Scientist: This site on an Actinomycetes N-acetyltransferase mixes charged side chains, hydrophobic patches and exposed loop backbone. How can one nanobody complement all three?

The target is: MDGGDDQRDGAEPSPVETTERLLLHRPAETDLDELFALYSDPRLAEGDPLLLHPTRAHTRAVLDRRREQWARDGLSSWVVRERNPRGGGGLIGVGGCSLLAGTAWNVAFTLHPDHWDKGYAQEIATAGIGRARLLRPELPITAVVVEQNRRSHRAVERLGLVRAWAGTDAHSPDPTARVVLYADRPLSAERIDRLTS

The starting nanobody is: EVQLVESGGGLVQAGGSLRLSCAASGSTFSFLIMRWYRQAPGKQRELVASIYDDGRTRYVDSVKGRFTISRDNAENTLYLQMNSLKPEDTAVYYCWDQTGDPYRDGYWGQGTQVTVSS

Predicted starting complex, target first:
């Protein structure tokens, strides 16, 4: 065992993970401009208007939060790029699993609209779920999907998650907005309440 | 990281008023969604009021017309004006700030006690 030179658990950022087609990077300060370009693309509002960032400062807050989650929890969303980019090679999305309400590994992903329908969400989420299960397998895998986002419902269902709860989206300014909570296992009423309030 | 500190709680007679404040400090204040929650003894924490980045507000039915949520972005402060208080409003009140992640992973304050005597 070459066992003294590296901190292996929880203390240092992992540099890069790979999938068949993607590079998954831990978020860095240098990602800010590309993240803002992603989150300010008005086409994102078609699925969930709360995804848009009105300012660069908002994107910085999101970036800072994700970096804090990586440091605190050992896993959060990645910044995503293609492994073999023939034209461009910029940031194509963000996603993975992060700890939600201290009680679940929640799957989320946001892809640049030019990269939708290529199976990338599945690839990102599968990598995130794998890491989440290595870190804390006792926690359920969840996803929260706004009711009208058919693309995200299909992606989450392909991951093997099933509908655990549906109801009013407490986070939407629209009182008629609804959300579905998906999970990989049955959830207690208490856990559902923590994830949906 | 954001730190939230509530103040303005206390003991008040039924029918009275209180104004709660929540001061935010630290790195970045998100401005998307801010909320007040409350938790009565032996009960689950419940949403009381929300204010959104465009100024829209929402309230739980039991406080509509009595409570007003507002914020002062220049002072990084969230308020809850509570009028016509009832004994059932007795609870610890918490402010919450959605910073960074729109799906429930924001920052919580430590709470301020409100007690309404009959």
């Amino acid at each position: 065992m070459d066992g003294g030179d590296d901190q292996r658990d929880g203390a240092e950022p992992s540099p890069v993970e790979t999938t068949e087609r993607l590079l998954l990077h831990r978020p860095a300060e240098t990602d800010l401009d590309e993240l803002f370009a992603l989150y300010s693309d008005p086409r994102l509002a078609e699925g969930d208007p709360l995804l848009l960032h009105p300012t660069r400062a908002h994107t910085r807050a999101v970036l800072d939060r994700r970096r804090e989650q990586w440091a605190r929890d050992g896993l959060s969303s990645w910044v995503v790029r293609e492994r073999n980019p023939r034209g461009g090679g910029g940031l194509i999305g963000v996603g993975g699993c992060s700890l939600l309400a201290g009680t679940a590994w929640n799957v989320a992903f946001t892809l640049h609209p030019d990269h939708w329908d290529k199976g990338y969400a599945q690839e990102i989420a599968t990598a995130g779920i794998g890491r989440a299960r290595l870190l804390r397998p006792e926690l359920p895998i969840t996803a929260v999907v706004v009711e009208q986002n058919r693309r995200s419902h299909r992606a989450v269902e392909r991951l093997g998650l099933v509908r655990a709860w549906a109801g009013t989206d407490a986070h939407s300014p629209d009182p008629t907005a609804r959300v579905v909570l998906y999970a990989d296992r049955p959830l207690s009423a208490e856990r559902i309440d923590r994830l949906t309030s | 990281e954001v730190q939230l500190v509530e103040s303005g709680g206390g003991l008040v007679q039924a029918g009275g008023s209180l104004r709660l404040s929540c001061a935010a400090s630290g790195s970045t204040f998100s401005f998307l969604i801010m909320r007040w929650y409350r938790q009565a003894p032996g009960k689950q924490r419940e949403l009381v009021a929300s204010i959104y980045d465009d100024g829209r507000t929402r309230y739980v039915d039991s406080v509509k017309g009595r409570f007003t949520i507002s914020r002062d972005n220049a002072e990084n402060t969230l308020y809850l004006q509570m009028n016509s208080l009832k004994p059932e409003d007795t609870a610890v009140y918490y402010c919450w700030d959605q910073t960074g992640d729109p799906y429930r992973d924001g920052y919580w304050g430590q709470g301020t006690q409100v007690t309404v005597s009959s």

Colleague: Every structure and binding change here is a computational prediction, not an observation. Each trial mutates the incumbent, the best binder so far. Numbering is sequential along each chain, not an antibody scheme.

Scientist: I claim R35H, in CDR1, makes a better binder than the start. Do the predictions agree?

Colleague: They disagree; it is far worse. R35 hydrogen-bonds to the backbone of target A170 and rests against H171. The variant finds no reliable pose, perhaps because histidine is shorter and mostly neutral.

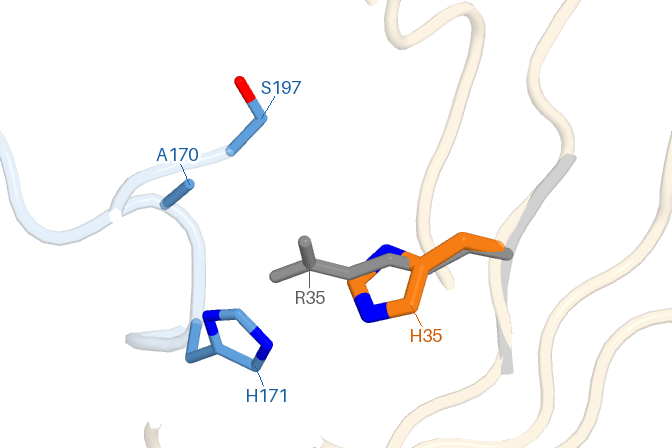
R35H overlaid on the earlier pose, with the old side chain gray, the new orange, and target A170, H171 and S197 blue. Throughout, dashed lines are the polar contacts of just the one model drawn; the description keeps to bonds found in a majority of the models.

Scientist: With I33F in CDR1 and R104K in CDR3, would binding suffer?

Colleague: Yes, predicted binding suffers. I33 grazes target H171, while R104 contacts target V144 and H171 and salt-bridges D169. The variant's placement is uncertain, and neither mutation can be blamed alone.

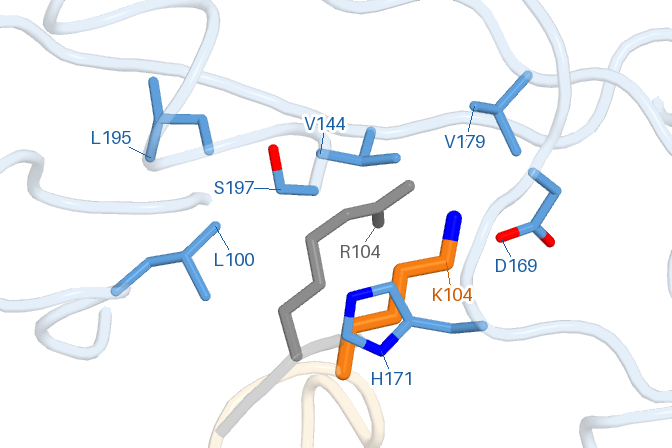
R104K with target V144, D169 and H171.

Scientist: Compare Y107N, in CDR3, with the incumbent. Which is predicted to bind more tightly?

Colleague: The incumbent. Y107 lies against target R65 and hydrogen-bonds to E68. Asparagine yields no dependable pose and probably lacks the surface and reach to do both.

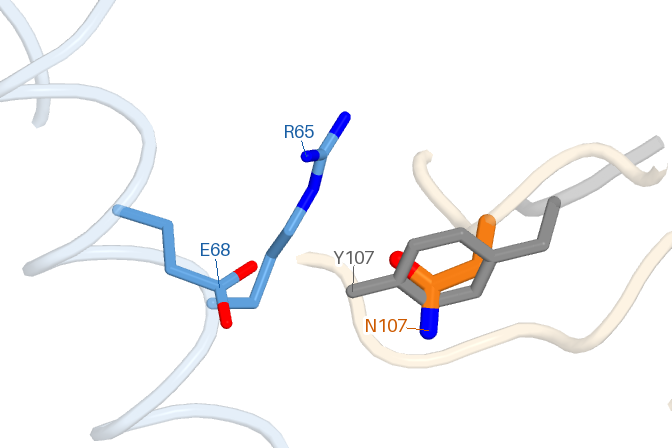
Y107N with target R65 and E68.

Scientist: Is R35G better, worse or the same?

Colleague: Worse, in the model, with no settled pose. Glycine leaves no side chain to reach target A170 and H171.

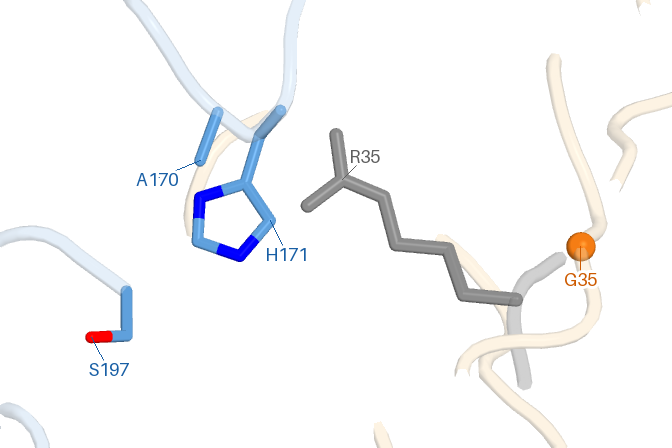
R35G with target A170, H171 and S197.

Scientist: Evaluate the effect of G106D with Y107W, in CDR3.

Colleague: Predicted affinity decreases. G106 skims target R65, which Y107 also contacts. Larger residues might crowd that helix, but without a trustworthy pose this is conjecture.

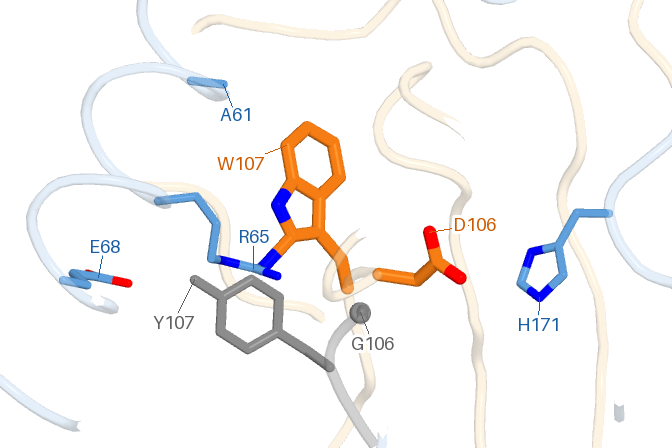
G106D and Y107W with target A61, R65 and E68.

Scientist: Suppose I claim Y52F with R56Y, in CDR2, beats the incumbent.

Colleague: I disagree; computed binding is far worse. Y52 lines target residues 171 to 173 and hydrogen-bonds to the S172 backbone, while R56 touches target P173. Phenylalanine cannot make that bond, but the pose is unresolved and the two effects are inseparable here.

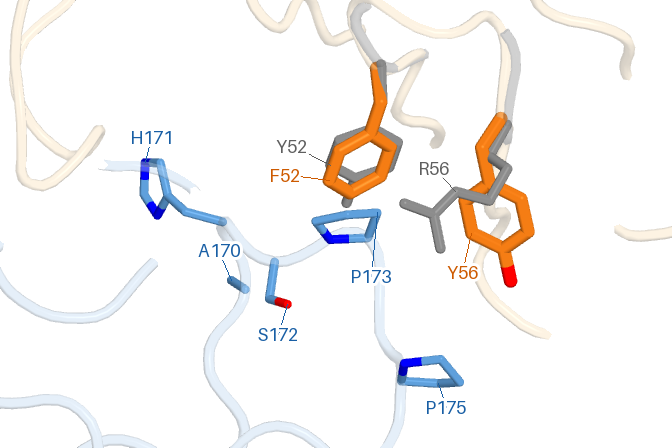
Y52F and R56Y overlaid on the earlier pose, with target H171, S172 and P173.

Scientist: Would D105Y, in CDR3, hurt binding?

Colleague: Yes, the predicted loss is large. D105 salt-bridges target R65 and hydrogen-bonds to Q69. Tyrosine trades charge for bulk, which may explain why no convincing pose emerges.

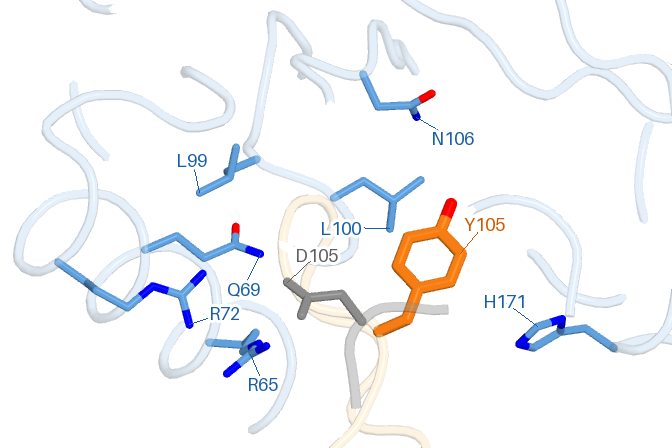
D105Y overlaid on the earlier pose, with target R65 and Q69.

Scientist: Which binds more tightly, the incumbent or a variant with T28L in CDR1 and G100F and R104G in CDR3?

Colleague: Probably the incumbent, by prediction. T28 has no steady contact, G100 brushes target V62 and R65, and removing R104 removes its bridge to target D169. The variant has no clear placement, so the cause stays open.

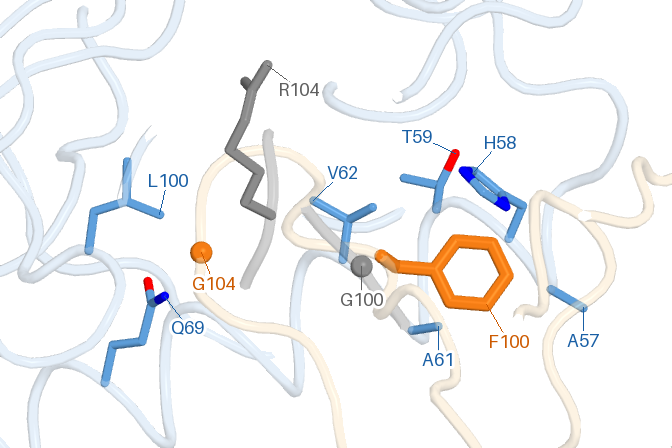
R104G and G100F overlaid on the earlier pose, with target H58, V62 and L100.

Scientist: Does D105K come out better, worse or the same?

Colleague: About the same in predicted binding. The pose shifts: K105 pairs with target D48 instead of R65 and contacts L50 and S172. Binder W96 and D53 gain contacts, while Y52 loses its hydrogen bond. These exchanges may offset each other, and the start remains the incumbent.

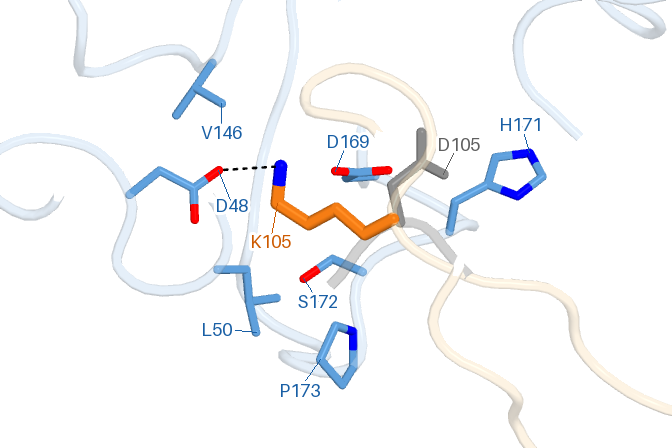
D105K with the old binder overlaid on the new pose, beside target D48, L50 and S172.

Scientist: What do R35Y and the CDR3 mutation Y103V do to affinity?

Colleague: Modelled affinity falls sharply. R35's bond to target A170 and Y103's to target D48 both lose their original donors, and no credible pose results. Either mutation could be responsible.

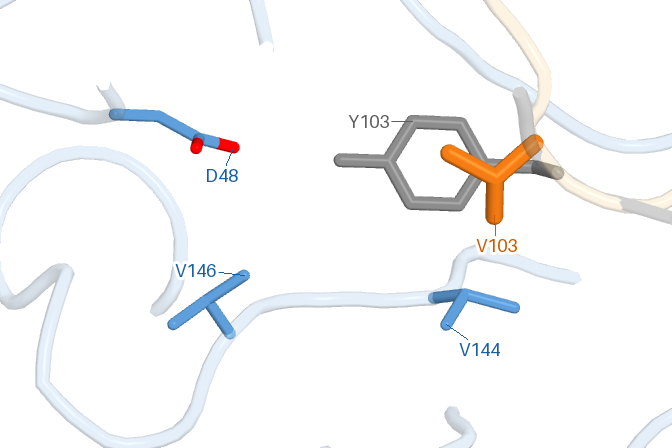
Y103V with target D48, V144 and V146.

Scientist: D53R, in CDR2, makes a better binder. Agree or disagree?

Colleague: Agree, it is predicted to bind better and becomes the incumbent. D53 has no steady partner, whereas R53 hydrogen-bonds to the backbone of target L52 and rests on P54. Arginine's reach and donor groups plausibly suit this loop.

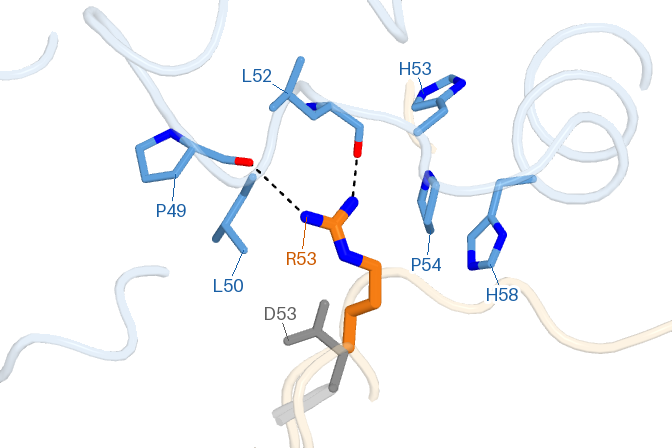
D53R with target L52, H53 and P54.

Scientist: If Y52F and R104G are added, does binding suffer?

Colleague: No, predicted binding improves, and both carry forward. F52 keeps the packing along target residues 171 to 173 without the hydrogen bond. G104 gives up arginine's contacts and only grazes target L100, while binder Y103 now lies against target V144, V146 and D169. Removing arginine may make room for that ring, though this trial isolates neither mutation.

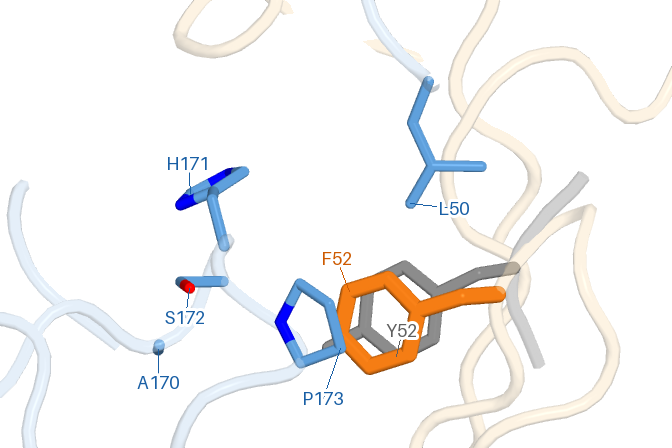
Y52F with target H171, S172 and P173.

Scientist: Compare the CDR3 variant Q98Y, T99V and P102F with the incumbent. Which binds more tightly?

Colleague: The variant, in the model, so it takes over. P102 touches target L51 and makes a backbone bond to H171; F102 instead sits against target R66, S77 and A108. V99 packs against target V62 and R65, where threonine only skims R65. Position 98 swaps a glancing contact with target H171 for one with L50. Added nonpolar packing may explain the gain, but no single mutation earns the credit.

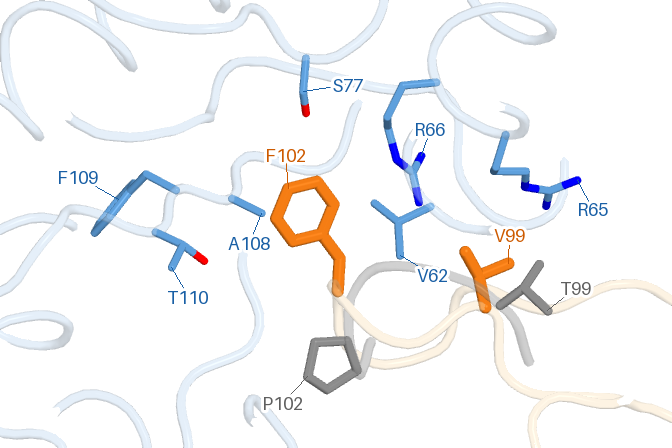
P102F and T99V with target V62, R65, R66, S77 and A108.

Scientist: Are R35K, R56K and the CDR3 mutation D101S together better, worse or the same?

Colleague: About the same, by prediction, so the incumbent stays. K35 bonds to the target backbone at S197 instead of A170, and K56 still touches target P173. S101 keeps target V62, loses Y39, and replaces the salt bridge to R66 with a hydrogen bond. Similar polar contacts apparently suffice.

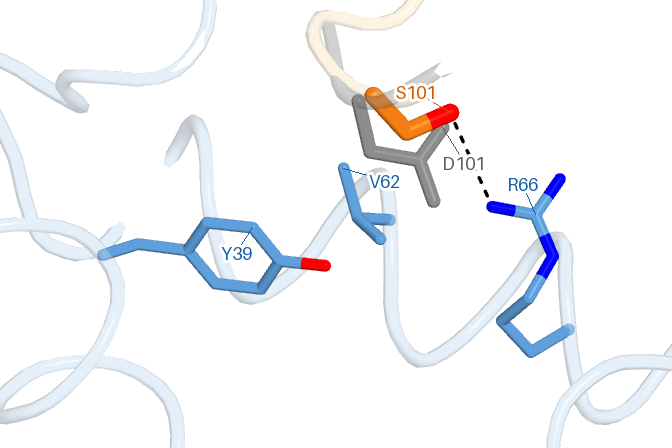
D101S with target Y39, V62 and R66.

Scientist: Evaluate the effect of Y103I on affinity.

Colleague: Expected affinity drops steeply. Y103 contacts target V144, D169, H171 and V179 and hydrogen-bonds to D169. Isoleucine retains only H171, suggesting that this pocket needs tyrosine's reach, its hydroxyl or both.

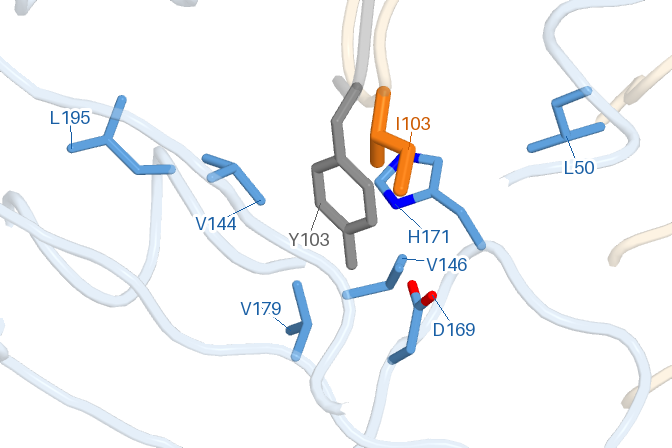
Y103I with target V144, D169, H171 and V179.

Scientist: My claim is that F52T outperforms the incumbent. Do you agree?

Colleague: No, it is predicted to bind worse. Threonine keeps target P173 and adds L50, but loses H171 and S172. A ring probably covers this loop better.

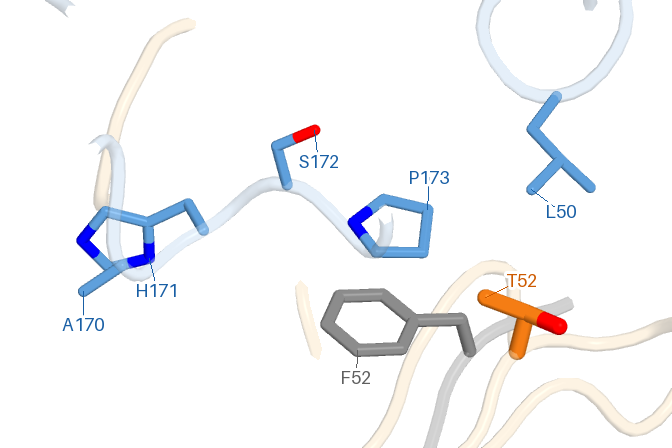
F52T with target L50, H171, S172 and P173.

Scientist: Would binding suffer with F52Y and V99T?

Colleague: Yes, computed binding suffers greatly. Y52 regains the bond to target S172 but loses H171. T99 only brushes the target helix, and binder D105 loses its bridge to target R65. Either reversion could matter; restoring a hydrogen bond does not guarantee a gain.

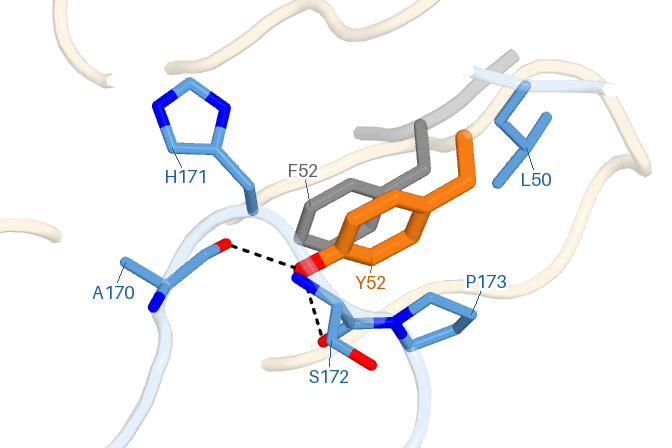
F52Y with target H171, S172 and P173.

Scientist: Which design is best overall?

Colleague: The one carrying Y52F, D53R, Q98Y, T99V, P102F and R104G. It has a confidently modelled interface and is predicted to bind far better than the start.

Its sequence is: EVQLVESGGGLVQAGGSLRLSCAASGSTFSFLIMRWYRQAPGKQRELVASIFRDGRTRYVDSVKGRFTISRDNAENTLYLQMNSLKPEDTAVYYCWDYVGDFYGDGYWGQGTQVTVSS

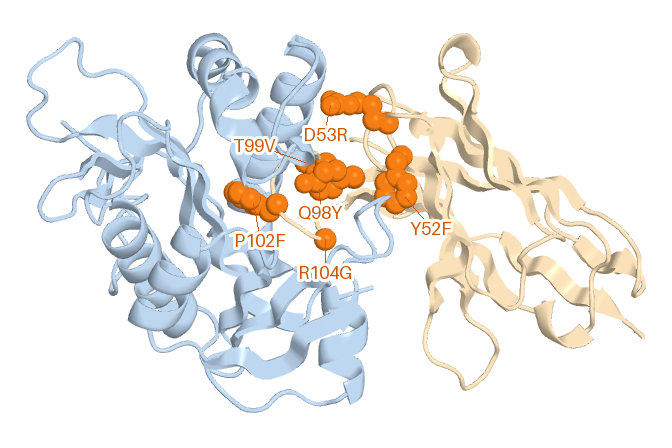
The final complex, target pale blue and binder pale orange, with side chains that differ from the start as orange spheres.

Scientist: What does this target want from a binder?

Colleague: The predictions favor aromatic packing, with phenylalanine at binder position 52 along target residues 171 to 173 and tyrosine at 103 beside target V144 and D169. They favor a long, positive side chain at 35 to reach target backbone, and arginine at 53 near target P54. Around the target helix bearing V62, R65 and R66, they favor packing from binder V99, F102 and Y107, with polar partners at 101 and 105. The support for V99, F102 and G104 comes only from combined mutations.

They argue against histidine or glycine at 35, smaller nonaromatic residues at 52, 103 or 107, and tyrosine at 105. Context also matters: Y52F and R104G each appear in combinations that fare worse, or probably worse, yet together they improve predicted binding in the design carrying R53.